The target is a diguanylate cyclase from Sphingomonas, possibly a single domain of it: MSLHFFSAAFRPEGEAERQRAVEALPPIAPDDPVLRELLEEVRRVLCTPIAMLTVTDGEIQRMVGALGVEPVVLPRAIAFCAHTIAAADGMMSVPDLRLDPRFSANPLVTGGPRARYYTGVVVRNGAFPVGALCGLDQRPHGPASFRQRAQMRRLAEAVAEHIGAVDSRD

The starting design is a minibinder of 69 residues: PTSKQRFYRRILKDLEKEHDKLEAAWHYYHGKWDDEGDQEGKKIAKEILKEVEKLNVLYGEVEKLLAAA

The two are predicted to dock like this:
Amino acid sequence: MSLHFFSAAFRPEGEAERQRAVEALPPIAPDDPVLRELLEEVRRVLCTPIAMLTVTDGEIQRMVGALGVEPVVLPRAIAFCAHTIAAADGMMSVPDLRLDPRFSANPLVTGGPRARYYTGVVVRNGAFPVGALCGLDQRPHGPASFRQRAQMRRLAEAVAEHIGAVDSRD
Amino acid sequence: PTSKQRFYRRILKDLEKEHDKLEAAWHYYHGKWDDEGDQEGKKIAKEILKEVEKLNVLYGEVEKLLAAA
Repeated sequence: MSLHFFSAAFRPEGEAERQRAVEALPPIAPDDPVLRELLEEVRRVLCTPIAMLTVTDGEIQRMVGALGVEPVVLPRAIAFCAHTIAAADGMMSVPDLRLDPRFSANPLVTGGPRARYYTGVVVRNGAFPVGALCGLDQRPHGPASFRQRAQMRRLAEAVAEHIGAVDSRD
Repeated sequence: PTSKQRFYRRILKDLEKEHDKLEAAWHYYHGKWDDEGDQEGKKIAKEILKEVEKLNVLYGEVEKLLAAA
């Protein structure tokens, strides 16, 4: 059996259109200094050692920017950000992933990464969710404050503006 | 600020106070589970997060009303 006893995220409505918006993203330079500064702000706002910008590209998640962790590619089926891009309000905050039935059996939680805390906000290209801006910690945190939530939304908008200058062939 | 704007700002402040109470309670019950294995603590911590989510939704709705005022 290839399935695990944890919930994979439902796909956002309009997956074909979403995927085209992903494919329309410009390349993001390795070590982009503006993105690095925005990720440092994520770490400060959430008080997490890890901050990432992810892109959900077909059946995988790419880390297109990361602090506090080496970038890896993950299957979409186990990625926390896949749930964030599908969330109705475009945000997901989980104080302790072990307590959330979507994630309590997830290999990133039960296995070697031992993820505990996640907060992420959707990043859009136009109207379409392409990925998420997030923080991650091996230690639980309390529920995100209203200020933290507002600050994370503003940072996600700043990220989207920075990367969303699409050099359209059309 | 107008009287309508002051009204909505007061509601937002009250929601922040309620969030503070729920966060403190979450840390207490989560700690009972995480440190001591108290399964009732685990259950209560999960229920507190459901209440926090209700506050998050209401806070967002009041923010929209304030912005339109």

The site on the target is built largely from loops, which supply Asp89, Pro95, Asp96 and the run from Pro140 to Ser145. Helices add Arg98, Leu99, Phe146 and Arg149. The binder meets this surface with two helices. From helix 1, Trp26 lies against the target's Pro95 and the stretch from His141 to Pro143, while Glu16 and His19 reach the target's Phe146. From helix 2, Lys42 and Lys46 flank the target's Leu99, and Tyr59 also rests against Phe146.

Every structure here, and every gain, loss or tie, is a computational estimate rather than a measurement. Each trial edits the binder and is compared with the best design so far, which we call the template.

## Trial 1: E23H and Q39E

Scoring E23H with Q39E suggests essentially unchanged binding to the target. Glu23, on binder helix 1, lies against the target's Pro143. His23 keeps that contact and extends to Gly142, which the binder's His27 now touches too. A flat ring is a plausible partner for glycine, whose backbone is unshielded, but the added contact brings no clear benefit here. Position 39, on helix 2, stays clear of the target as glutamine or glutamate. The starting design remains the template.

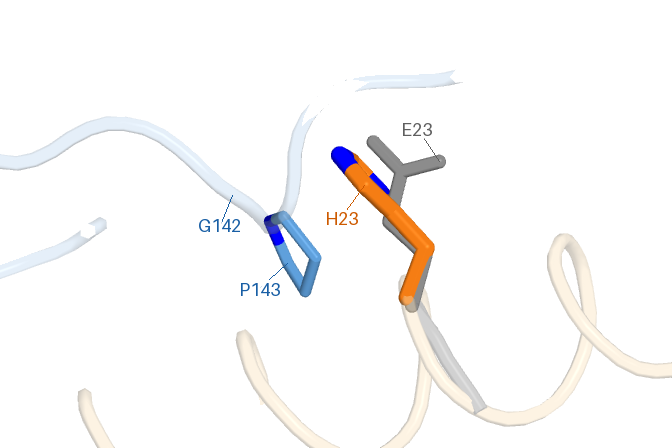
E23H beside the target's Gly142 and Pro143, with the old side chain in gray, the new one in orange and target residues in blue. Only one of the repeated predictions is pictured each time, with dashes for its possible hydrogen bonds; some don't hold up in repeat predictions, and the text doesn't count them.

## Trial 2: R10K and E23H

In the variant with R10K and E23H, the binder's predicted hold on the target is about the same. Position 10, on helix 1, exchanges one positive side chain for another, and neither engages the target. His23 again spans the target's Gly142 and Pro143, and the binder's His27 again reaches Gly142. Notice that a contact can recur without improving the prediction. Neither edit is kept.

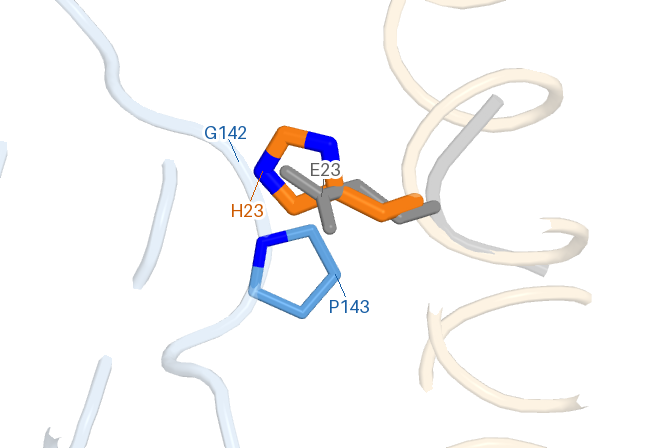
E23H with the target's Gly142 and Pro143.

## Trial 3: W26R and E53M

If W26R and E53M are applied to the binder, binding is predicted to go down. The binder also adopts a different pose. Trp26 spreads its broad ring over the target's Pro95, His141, Gly142 and Pro143, whereas Arg26 makes no lasting contact. On helix 2, Met53 removes the like-charge pairing of Glu53 with the target's Asp89, but finds no partner of its own.

The likely cause is the lost ring, since a flexible, charged chain is a poor substitute against prolines. The edits come together, however, so we cannot separate their effects. The template stands.

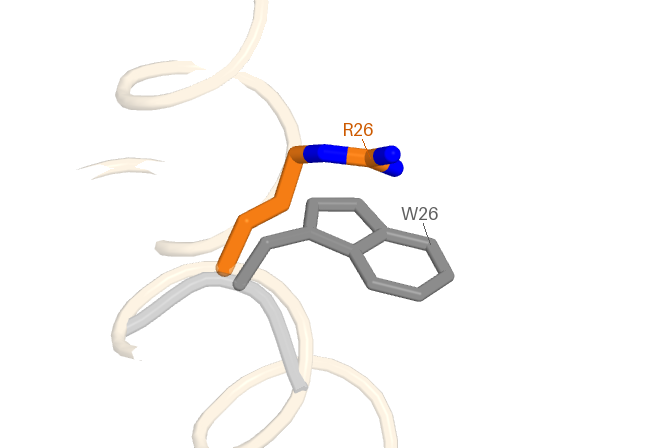
W26R, with the old binder laid onto the new pose and no target residue near enough to draw.

## Trial 4: W26F

On this prediction, W26F would make binding no different to speak of. Phe26 retains the target's Pro95, Gly142 and Pro143, gives up His141 and picks up Leu99. The smaller ring thus covers much the same patch, which suggests that the site accepts an aromatic face without needing tryptophan in particular. The edit is not adopted here.

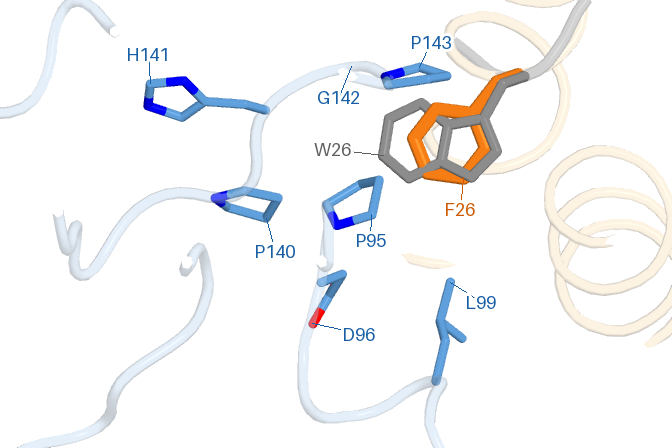
W26F among the target's Pro95, Asp96, Leu99 and Pro140 to Pro143.

## Trial 5: L15I and Y28H

Scoring L15I with Y28H suggests that binding stays about level. Both positions are on binder helix 1. Leu15 only grazes the target's Phe146, and Ile15 settles more fully against it. Meanwhile the binder's Leu49 loses touch with the target's Pro143, so one nonpolar contact may offset another. Neither Tyr28 nor His28 engages the target. We keep the template.

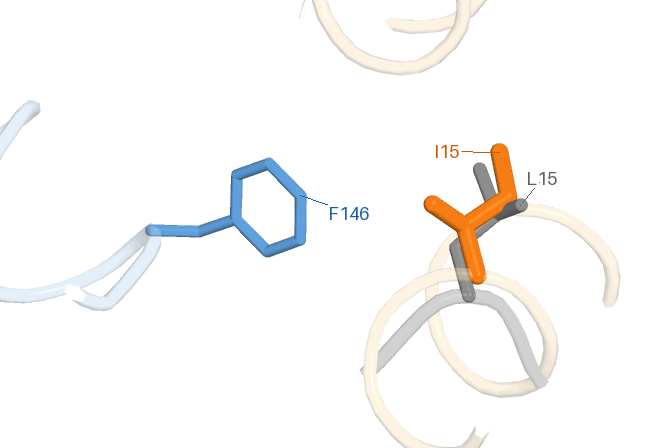
L15I next to the target's Phe146.

## Trial 6: K46S and N56D

In the variant with K46S and N56D, both on helix 2, the modelled hold on the target is weaker. The long hydrocarbon stem of Lys46 lies along the target's Leu99, which the short Ser46 scarcely reaches. Asp56 preserves the contact that Asn56 makes with the target's Arg149 and adds a salt bridge.

A new salt bridge, then, does not guarantee a gain. Exposed charges are already well served by water, and uncovering Leu99 may cost more than the bridge returns. That is an inference, as neither edit is tried alone. Both are dropped.

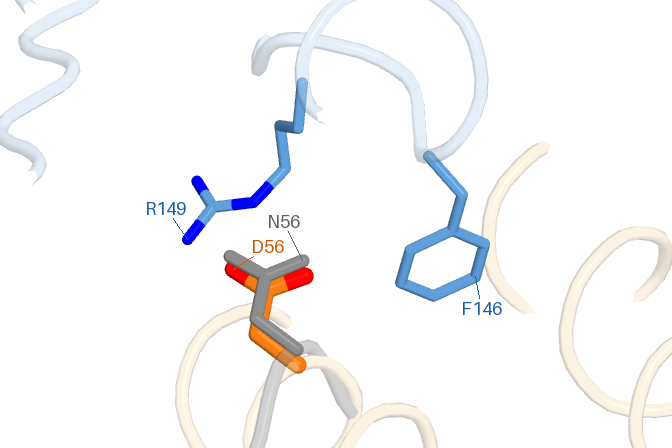
N56D near the target's Phe146 and Arg149.

## Trial 7: P1M and Y29F

If P1M and Y29F are applied, binding is expected to go up. Position 1 is at the binder's N-terminus, and position 29, which loses a hydroxyl, is on helix 1. Neither has a stable contact with the target before or after, so the contacts do not explain the gain, and we cannot assign it to either edit. This variant becomes the template.

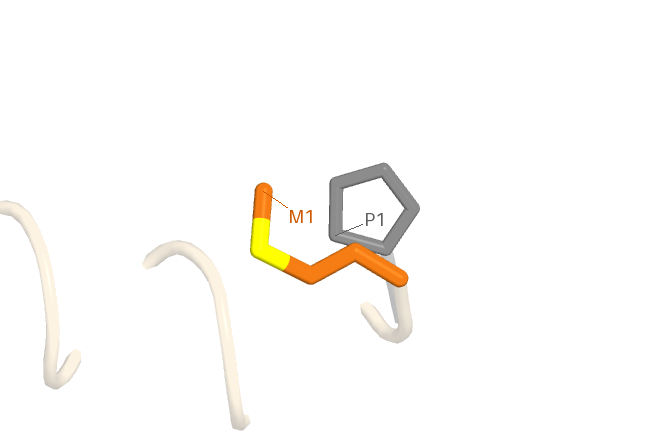
P1M, with no target residue close enough to be drawn.

## Trial 8: W26F and Y59F

On this prediction, W26F together with Y59F would make binding stronger. Phe26 again trades the target's His141 for Leu99 while staying against Pro95, Gly142 and Pro143. On helix 2, Phe59 sits against the target's Phe146 as Tyr59 does, but without the hydroxyl.

Both positions now present plain hydrocarbon rings to largely nonpolar partners. W26F alone was neutral on the earlier template, but that does not establish Y59F as the cause. Both edits pass into the template.

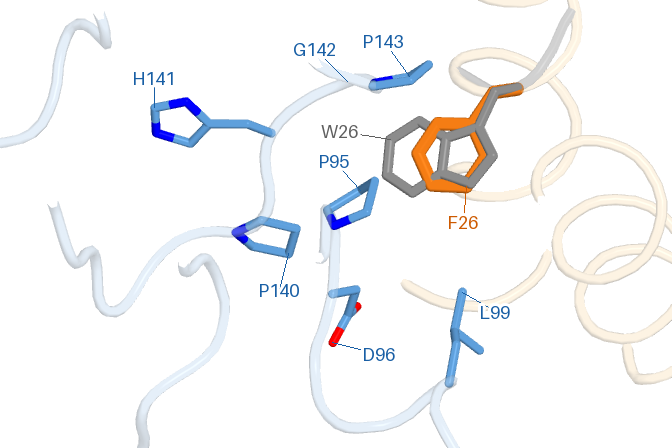
W26F with the target's Pro95, Asp96, Leu99 and Pro140 to Pro143.

## Trial 9: F59Y

Scoring F59Y, which restores the hydroxyl, suggests little change in binding. Tyr59 still meets the target's Phe146, and the binder's Leu55 now does so as well. Either ring appears to serve, so the preceding gain cannot be credited simply to removing the hydroxyl. The template retains Phe59.

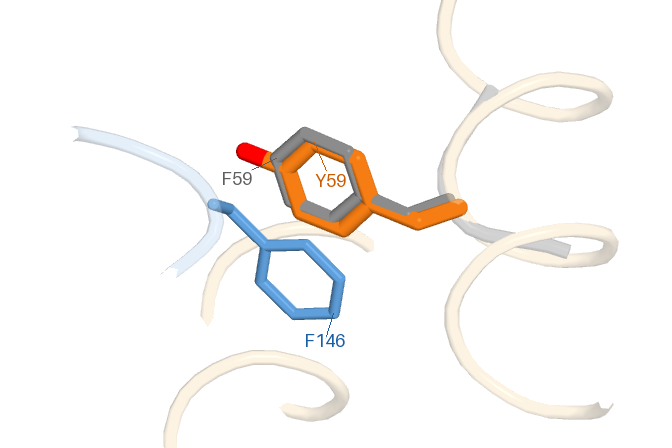
F59Y against the target's Phe146.

## Trial 10: E23H and G31S

In the variant with E23H and G31S, the computed hold on the target is roughly unchanged. His23 adds the target's Gly142 to its contact with Pro143, while the binder's Leu49 slips away from Pro143. Position 31, on helix 1, stays out of the interface as glycine or serine. Neither edit is carried forward.

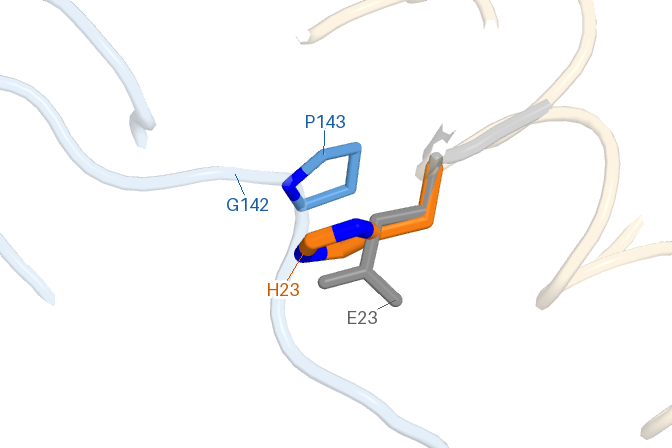
E23H alongside the target's Gly142 and Pro143.

## Trial 11: F59L

If F59L is applied, binding is predicted to fall sharply. Leu59 still touches the target's Phe146, and the binder's Glu63 comes into contact with it too. But the binder's His19 loses Phe146, and its Leu49 loses the target's Pro143.

This single edit shows that being hydrophobic is not enough at position 59. Phenylalanine and tyrosine both offer a broad, flat ring, and the shorter, branched leucine probably cannot seat Phe146 in the same way. Phe59 stays.

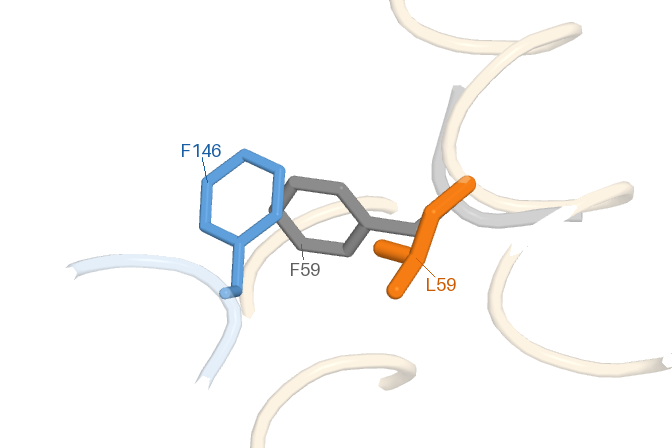
F59L beside the target's Phe146.

## Trial 12: E23H

On this prediction, E23H alone would leave binding about where it is. As in trial 10, His23 covers the target's Gly142 as well as Pro143, and the binder's Leu49 lets go of Pro143. With no second edit to confuse matters, we can call the histidine neutral on this template, which keeps Glu23.

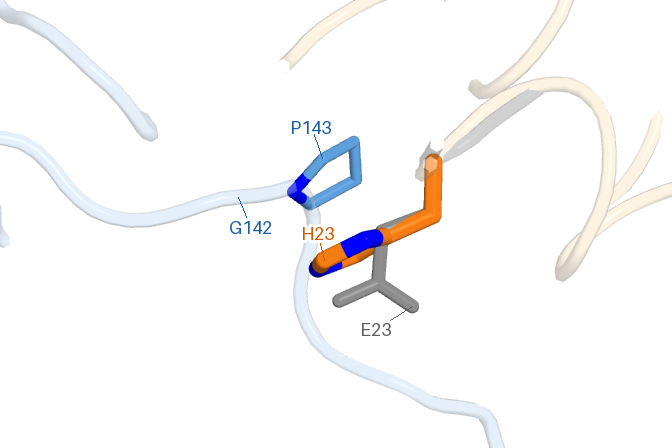
E23H at the target's Gly142 and Pro143.

## Trial 13: A67E

Scoring A67E suggests better binding to the target. Position 67 lies near the end of binder helix 2, and neither residue there engages the target. The contact that appears is elsewhere, between the binder's Leu55 and the target's Phe146. A small shift of the helix might be responsible, but the same contact arose in trial 9 without a gain, so it is at best a partial explanation. Glu67 joins the template.

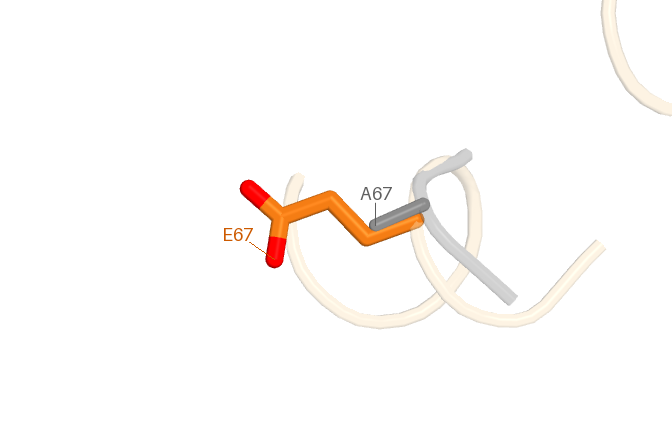
A67E, with no target residue within drawing range.

## Trial 14: K46S and L55F

In the variant with K46S and L55F, the predicted hold on the target is far weaker. No reliable placement of the binder emerges, so we can reason only from the template, where Lys46 lies against the target's Leu99 and Leu55 against its Phe146. Serine may expose the first, and a bulky phenylalanine may crowd the second. K46S has now appeared in two losing variants, though never alone. Both edits are discarded.

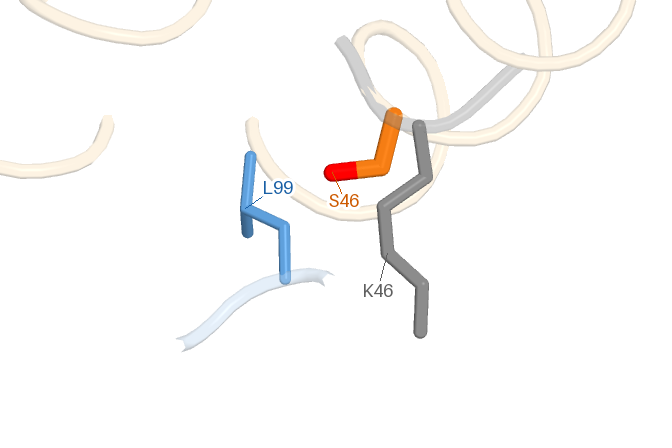
K46S near the target's Leu99, with the variant laid onto the earlier design's pose.

## Trial 15: E23H

If E23H is applied to the present template, binding is predicted to rise. Once more, His23 lies over the target's Gly142 and Pro143, where Glu23 reaches only the proline, and this time no contact is lost elsewhere.

The template differs from that of trial 12 only by A67E. The value of an edit may therefore depend on its background, although the contacts do not settle why. His23 is carried forward.

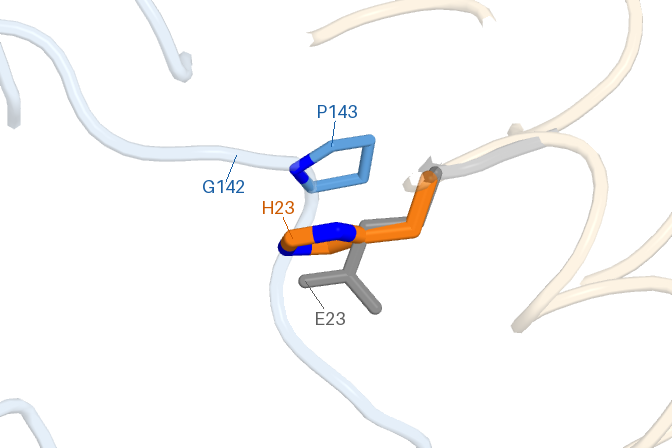
E23H shown with the target's Gly142 and Pro143.

## Trial 16: E16V and K46F

On this prediction, E16V with K46F would make no appreciable difference to binding. Val16, on helix 1, touches the target's Phe146 just as Glu16 does. Phe46 keeps the target's Leu99 and reaches Pro101, and the binder's Leu49 regains the target's Pro143. Position 46 seems to tolerate a large side chain without a charge, but the extra nonpolar contact yields no net gain. The template is unchanged.

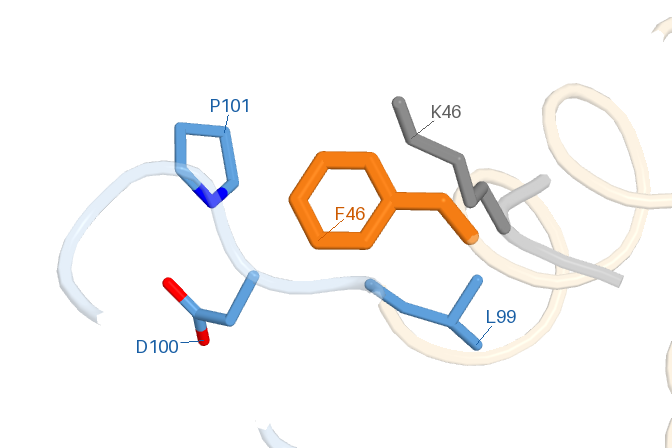
K46F with the target's Leu99, Asp100 and Pro101.

## The final design

The best design is the variant from trial 15: MTSKQRFYRRILKDLEKEHDKLHAAFHYFHGKWDDEGDQEGKKIAKEILKEVEKLNVLFGEVEKLLEAA

It carries P1M, E23H, W26F, Y29F, Y59F and A67E. Its predicted binding is far better than that of the starting design, and its interface is modelled with confidence.

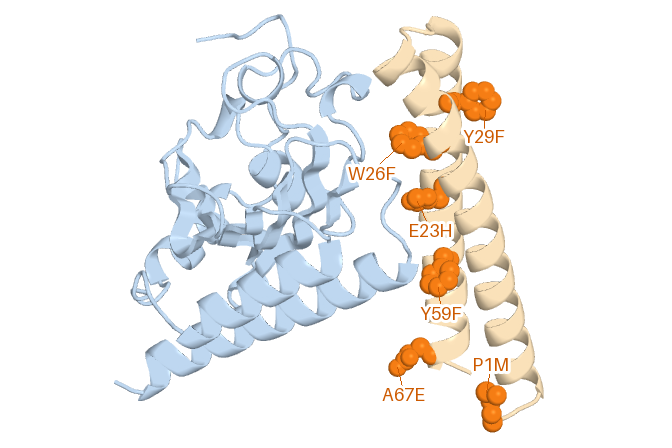
The whole final complex, with the target in pale blue, the binder in pale orange and side chains that differ from the start as orange spheres.

## What this target wants

The predictions favor aromatic rings at two binder positions. Position 26 takes phenylalanine or tryptophan against the target's Pro95, Gly142 and Pro143. Position 59 takes phenylalanine or tyrosine against the target's Phe146, which Glu16, His19 and Leu55 help surround. Histidine at 23 extends coverage to the target's Gly142, though it helps only on the late template. Position 46 appears to need enough length or bulk to cover the target's Leu99, as lysine and phenylalanine do.

Several other contacts persist without being tested by an edit. The binder's His19 hydrogen-bonds to the backbone of the target's Ala144, His30 hydrogen-bonds to Asp96, Trp33 rests against Arg98 and Leu99, and Asp34 forms a salt bridge with Arg98.

The predictions argue most clearly against leucine at 59. They also disfavor the pairs W26R with E53M, K46S with N56D, and K46S with L55F. Finally, they favor Met1 with Phe29, and Glu67, although these lie outside the interface and the reason remains uncertain.